The chemical problem on bacterial small ribosomal subunit protein bS6 is how to cover a mixed surface: a β-sheet and its neighboring loops, where aliphatic and aromatic side chains lie among charged ones. A binder has to bury the greasy parts without stranding the polar groups.

Target sequence: MRTYETVVILHPDLIGDELTAQIDKLKGYLEGEQAEILNIDNWGSRKLAYLVRKQPRGTFVLYIYQAPAAAIAEFERRLRIEDSVLKFQTVQLEKGYQAPAEPVAEESEEETASPVAETETAEGEATA

Starting minibinder: NERERRFLRLKKRYIKILKKLIEEGEDEEYKEVLRDYIEMIESLKKGKSFSIMKLIMATLHPQ

The predicted pose of the binder on its target:
């Protein structure tokens, strides 16, 4: 069980009850994978500097949760097929910044065998 | 504490990049969006929301 955060950009046409329902649906995906939701933070609809999946705006929603590492792959697989999810990014929250000599499986596992999302996003980071 | 230091360095770096893009940009709507991004990043609490910063920076190029 580790702590993760995932931010999603949701389609701007989702507002009001429809937005709430989609936020709850994604929350349900995490809970279905045995995740414990720590926080959900709705940052609201915002303009995008460049179009994302042809949209000029998107709603940013942050999920902070604890889950087994295996849950991330399934969660992100579901996010990829959600029509309303324009983009997402998952990051593992780490305890230590430097892992000098401490060889424990804690962090090496995280960095070398990153969840699918981190591996895929790492390829994209070269463009930033 | 190490995590907070890493967070602060990344936050400073990203804000500096966004400010440079604002200075170089000519489109006022584009610059207004970048200012909103700076405000979003500045509002982040210490050691929290690395994902938001990474996602913002990932949307700074044509998708």
């Amino acid at each position: 069980m580790r702590t993760y955060e995932t931010v999603v950009i949701l389609h701007p046409d989702l507002i009001g009850d429809e937005l709430t329902a989609q936020i709850d649906k994604l929350k349900g995906y995490l809970e279905g994978e045995q995740a414990e939701i720590l926080n959900i933070d709705n940052w609201g609809s915002r303009k995008l500097a460049y179009l994302v999946r042809k949209q000029p705006r998107g709603t940013f929603v942050l999920y902070i949760y604890q889950a087994p590492a295996a849950a991330i792959a399934e969660f992100e697989r579901r996010l990829r097929i959600e029509d309303s999810v324009l983009k997402f990014q998952t990051v593992q929250l780490e305890k230590g910044y430097q892992a000098p000599a401490e060889p424990v499986a804690e962090e090496s596992e995280e960095e070398t065998a990153s969840p699918v999302a981190e591996t895929e996003t790492a390829e994209g980071e070269a463009t930033a | 504490n190490e995590r907070e230091r890493r967070f602060l360095r990344l936050k400073k770096r990203y804000i500096k990049i966004l400010k440079k893009l604002i200075e170089e940009g000519e489109d006022e709507e584009y610059k207004e969006v970048l200012r909103d991004y700076i405000e979003m990043i500045e509002s982040l609490k210490k050691g929290k929301s690395f994902s938001i910063m990474k996602l913002i920076m990932a949307t700074l190029h044509p998708q």

The structures and the effects described here all come from computational predictions, not measurements.

The starting binder lays helix 2 against the target's Trp43 to Ala49 stretch and helix 3 across the sheet. Each mutant is built on, and compared with, the best design so far, which I call the incumbent.

Introducing L8R and E23K leaves predicted affinity about unchanged. Both positions are in the binder's helix 1, and neither makes a lasting target contact before or after. The binder settles a little differently, but the added positive charge finds no partner, and the starting design remains the incumbent.

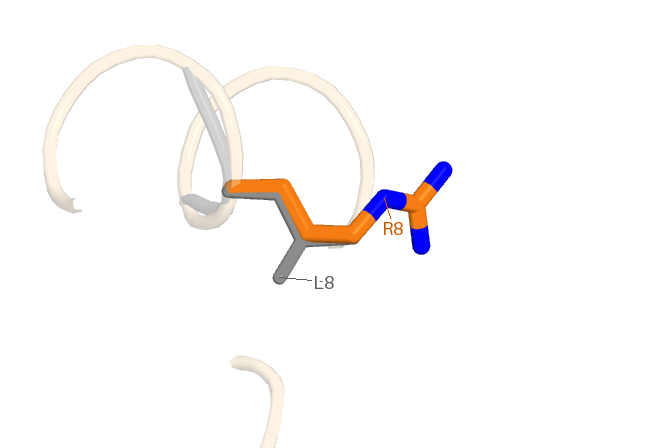
L8R, with no target residue near enough to draw; close-ups show old side chains in gray, new ones in orange and target residues in blue. The close-ups each come from a single predicted structure, whose polar contacts are dashed; the text follows the consensus of the predictions, so the two can differ.

With S51A, predicted binding comes out stronger, and this mutant becomes the incumbent. Ser51, near the start of helix 3, hydrogen-bonds to the target's Glu5 and touches Val7, Gln89 and Val91. Alanine gives up the side-chain hydrogen bond and the Gln89 contact, but keeps the backbone bond to Glu5 and still sits against both valines. My inference is that a small, nonpolar, helix-friendly residue suits this spot better than a hydroxyl that must shed water.

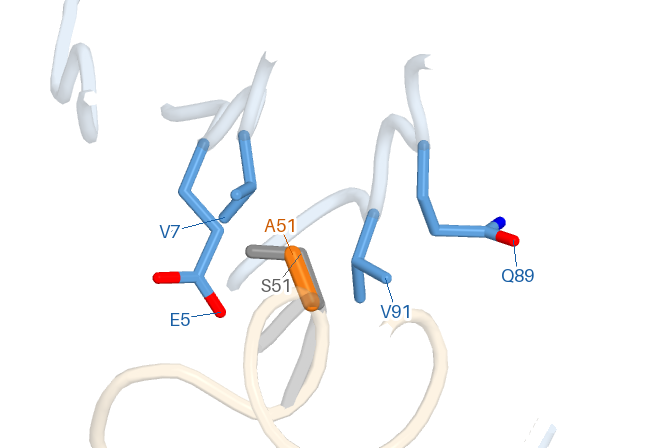
S51A with target Glu5, Val7, Gln89 and Val91.

The modeled complex suggests that R3H with T59L tightens binding greatly, so both are carried forward. In helix 1, Arg3 rests on the target's Leu93, whereas His3 meets Glu94 as the binder repositions. In helix 3, Thr59 touches only target Lys87 in the incumbent, while leucine also reaches Ile9 and Phe60. Covering that hydrophobic patch is a plausible source of the gain, though this pair of edits cannot apportion the credit.

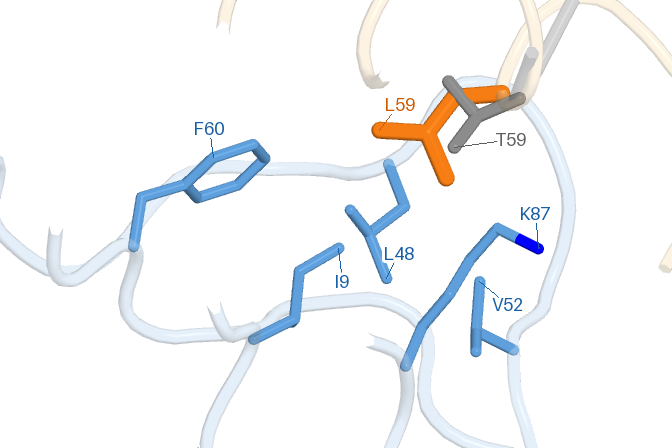
T59L with target Ile9, Leu48, Val52, Phe60 and Lys87.

L60R seems to hurt predicted binding badly. The binder's Leu60, late in helix 3, only grazes target Tyr50, and arginine holds no contact at all. The larger change is nearby: the binder moves, and its terminal Gln63 loses target Leu51, Val52 and the hydrogen bond to Lys87. Leucine may help position the tail despite contributing little surface itself.

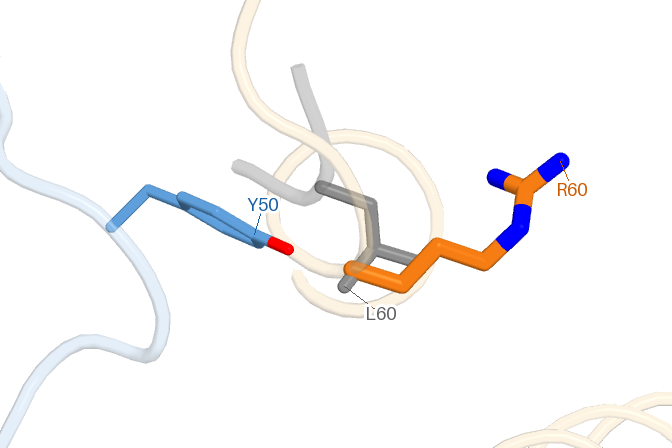
L60R with target Tyr50.

Predicted binding after R13E is on par with that of the incumbent, which stays. This helix 1 position has no persistent target contact with either charge. A shift in placement brings the binder's Phe50 against target Val91, without evident benefit.

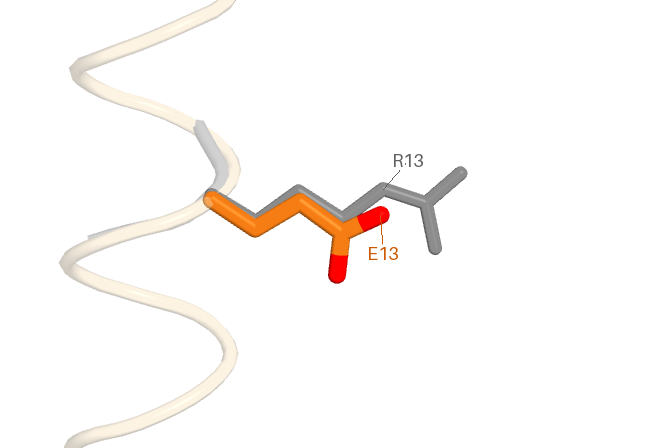
R13E, with no target residue close enough to show.

With E2K in place, computed binding stays level, and the edit is not kept. Neither glutamate nor lysine at the start of helix 1 engages the target consistently. The binder's placement changes, but a charge reversal without a partner apparently matters little.

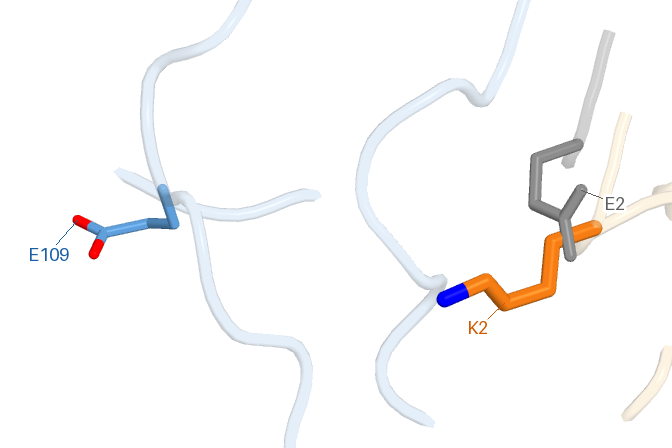
E2K with target Glu109.

Introducing R13H and Y37L sharply decreases predicted affinity. The mutant has no reliable modeled position on the target, so only the old contacts can guide us. The binder's Arg13 has none, while Tyr37 in helix 2 lies against target Ala49 and hydrogen-bonds to its backbone. Leucine cannot make that bond, and position 13 has already tolerated glutamate, so Y37L is the likelier cause, though it is not tested alone.

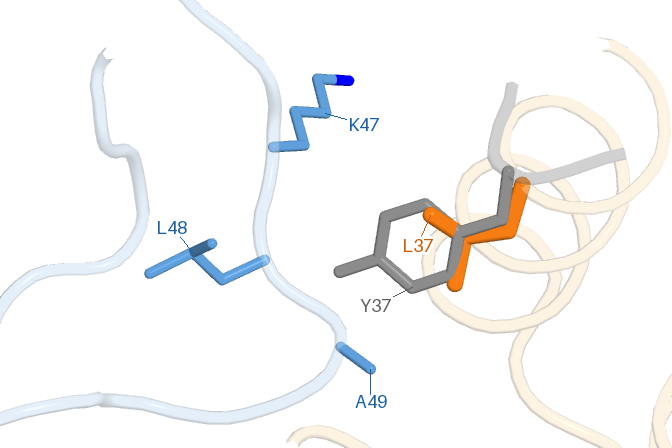
Y37L with target Lys47, Leu48 and Ala49.

With L59I, modeled binding comes out much weaker. Isoleucine keeps target Ile9 and Lys87 but loses Phe60, and as the binder shifts, its Gln63 lets go of Leu51, Val52 and Lys87. These side chains are isomers, so the difference is shape. Leucine branches farther from the backbone, which probably lets it reach the aromatic ring; β-branched isoleucine misses it, just as threonine does.

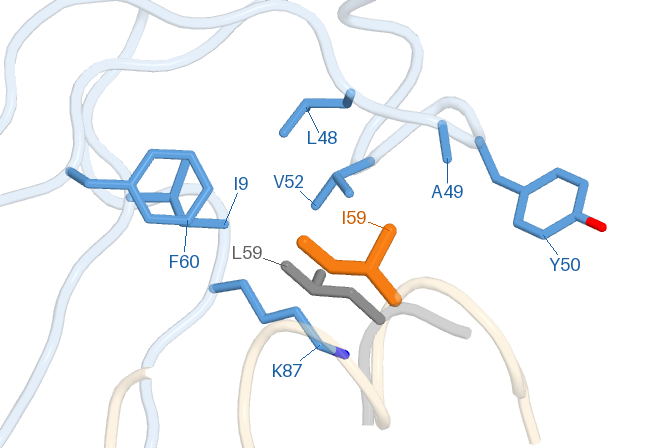
L59I with target Ile9, Leu48, Ala49, Tyr50, Val52, Phe60 and Lys87.

The modeled complex suggests that K54Y does not appreciably change binding, so lysine stays. Both residues at this helix 3 position lie against target Gln89 and Val91, despite some movement of the binder. Lysine's methylene chain presumably already supplies what the ring offers.

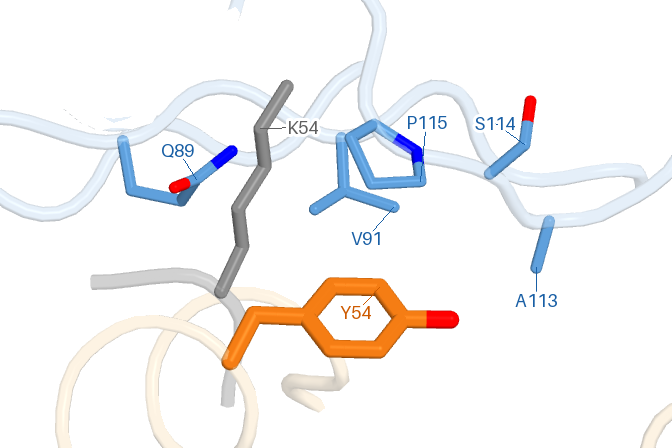
K54Y with target Gln89, Val91, Ala113, Ser114 and Pro115.

V33Y together with M40Y seems very damaging to predicted binding, and no trustworthy complex emerges. Both are helix 2 interface positions: Val33 nestles against target Lys47, Leu48 and Ala49, and Met40 against Trp43, Arg46 and Phe60. Rigid rings may not fit where a compact valine and a flexible methionine sit, but either edit could be responsible.

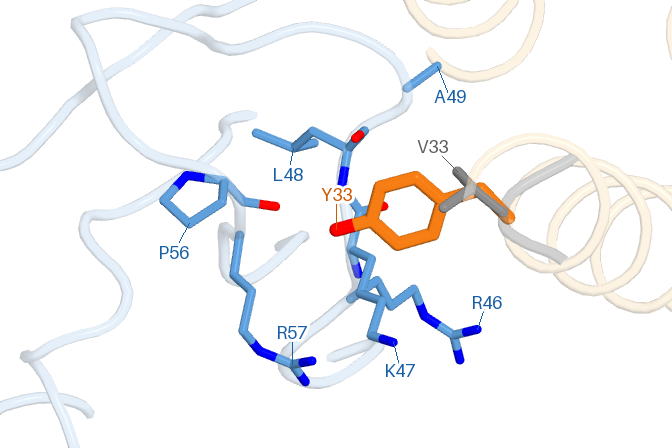
V33Y, overlaid on the incumbent's pose, with target Arg46, Lys47, Leu48, Ala49, Pro56 and Arg57.

Predicted binding after L55E and L59I is far worse than the incumbent's, with no dependable docking arrangement. Leu55 is central to helix 3, covering target Val7, Ile9, Phe60, Lys87 and Gln89, so a carboxylate here would probably pay heavily for burial. However, L59I is very harmful by itself, which leaves the glutamate's own cost unknown.

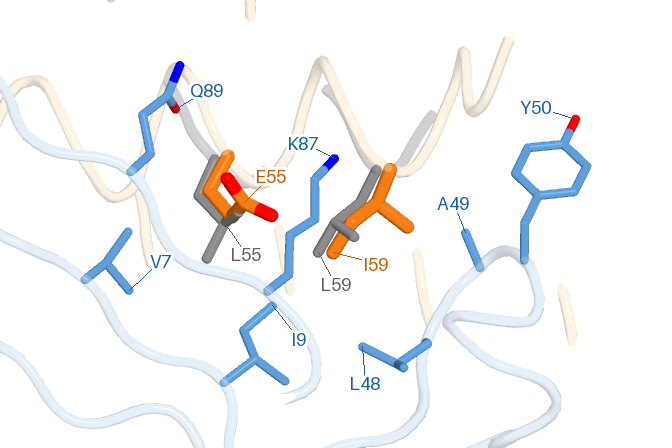
L55E and L59I with target Val7, Ile9, Leu48, Ala49, Tyr50, Lys87 and Gln89.

With R5L and M40Y in place, computed binding falls steeply. Binder position 5, in helix 1, stays clear of the target. Tyr40 keeps target Trp43 and Arg46 and even adds a hydrogen bond to Trp43, but it loses Phe60. The binder also moves, separating its Lys54 from target Gln89 and its Gln63 from Leu51 and Val52. Tyrosine is the likelier culprit, and the new hydrogen bond apparently cannot pay for the poorer fit.

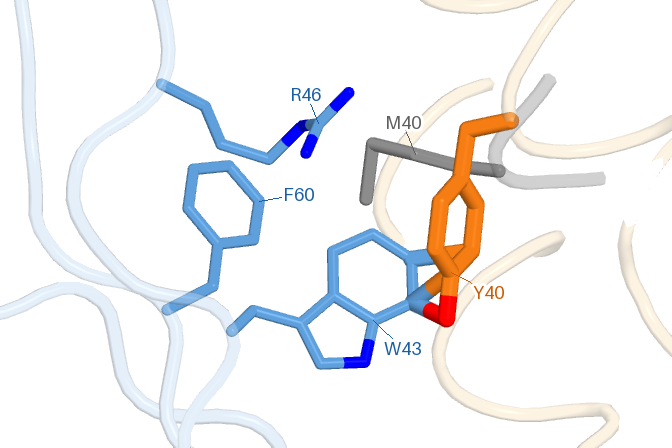
M40Y with target Trp43, Arg46 and Phe60.

Introducing L60D and Q63H greatly decreases predicted affinity. Aspartate skims target Tyr50 much as leucine does, but histidine at the binder's C-terminus keeps none of glutamine's interactions with Leu51, Val52 and Lys87. Losing that anchor could explain the drop. So could a charge at position 60, given the result with arginine.

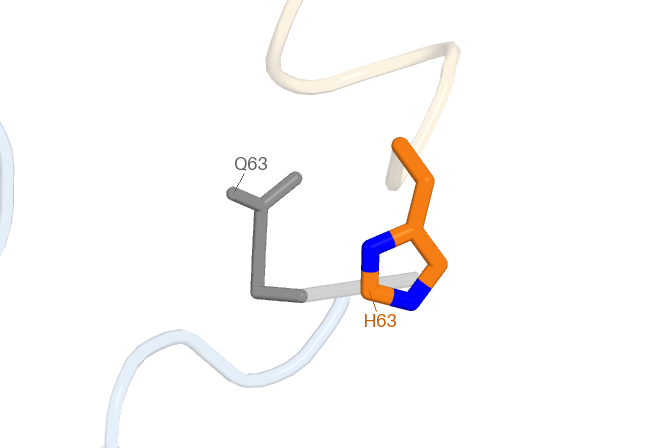
Q63H, with no target residue within drawing range.

With N1L and P62F, predicted binding comes out far weaker. The binder's first residue has no stable contact either way. Pro62 in its tail leans on target Tyr50; phenylalanine does not, and in the shifted complex Gln63 loses target Leu51 and its bond to Lys87. Proline's constrained backbone may be what aims the tail, although N1L is not separately excluded.

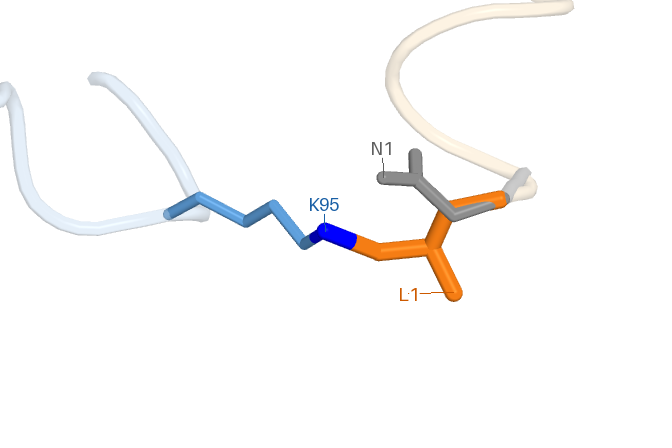
N1L with target Lys95.

The modeled complex suggests that L10N with A51I loosens binding considerably. Leu10 in helix 1 merely brushes target Thr119 and Glu120, and asparagine loses even that. Ile51 keeps alanine's neighbors and adds target Gln89, but the backbone hydrogen bonds from binder residues 50 and 51 to Glu5 disappear, and Lys54 and Leu55 lose Gln89. The bulkier side chain probably props helix 3 away from the sheet, though L10N may also disturb the binder's fold.

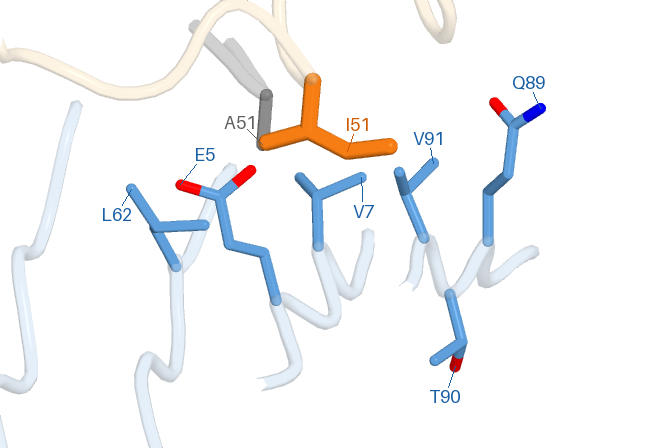
A51I with target Glu5, Val7, Leu62, Gln89, Thr90 and Val91.

V33Y combined with L59N seems to hurt predicted binding severely, leaving no credible bound arrangement. Tyrosine again replaces the valine that fits against target Lys47 to Ala49, while asparagine puts a short polar amide where leucine covers Ile9 and Phe60. Both changes look unfavorable chemically, and their effects cannot be separated.

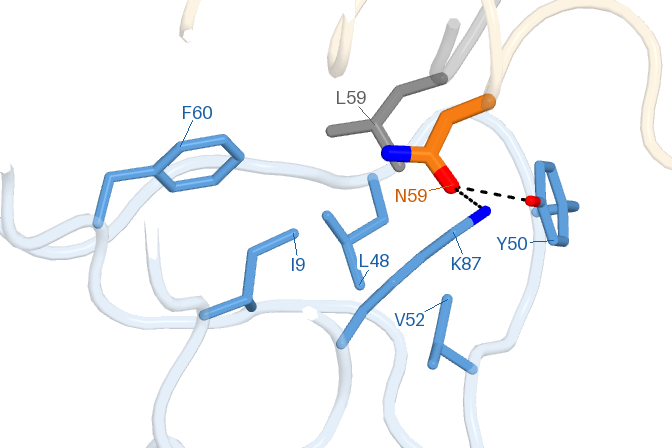
L59N with target Ile9, Leu48, Tyr50, Val52, Phe60 and Lys87.

Predicted binding after S49G and H61Q is better than the incumbent's, and both edits are kept. In the incumbent, Ser49 in the loop before helix 3 touches target Leu62. Glycine instead makes a backbone hydrogen bond to Glu5 as the binder resettles, a bond serine makes in the starting design. Binder position 61 only grazes target Tyr50 with either residue. Glycine's flexibility may ease the approach to Glu5, but neither edit is tested alone.

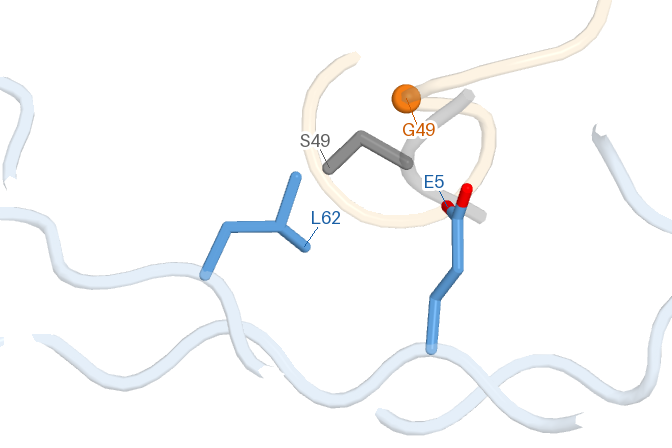
S49G with target Glu5 and Leu62.

The best design overall carries R3H, S49G, S51A, T59L and H61Q. It is predicted to bind far better than the start, with a confidently modeled interface.

Final sequence: NEHERRFLRLKKRYIKILKKLIEEGEDEEYKEVLRDYIEMIESLKKGKGFAIMKLIMALLQPQ

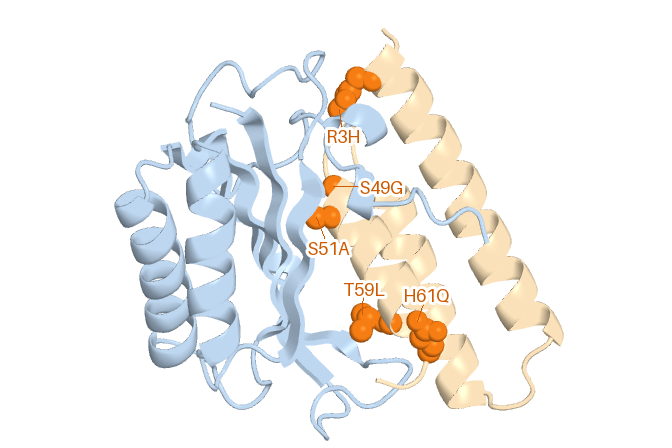
The final complex, with the target in pale blue, the binder in pale orange and side chains that differ from the start as orange spheres.

For this target, the predictions favor a helix that lies close to the sheet. Keep binder position 51 small, preferably alanine, with the backbone of residues 49 to 51 free to hydrogen-bond to target Glu5. Ile52, Leu55 and Leu59 supply nonpolar cover for the target's Val7, Ile9, Trp43 and Phe60, and position 59 specifically favors leucine over isoleucine.

On helix 2, the models favor a compact Val33, Tyr37 bonded to the backbone of target Ala49, and a flexible Met40 against Trp43 and Phe60. The binder's Asp36 forms a salt bridge with target Arg46, though it is never varied. At the C-terminus, keep Leu60, Pro62 and Gln63, which together appear to hold the tail against target Tyr50 to Val52 and Lys87.

The predictions argue against extra bulk at binder positions 33, 40 and 51, polar residues at 55 and 59, and charge at 60, although most of that evidence comes from paired edits. Tyrosine at 54 and the charge changes tried alone on helix 1 are tolerated, but bring no predicted gain.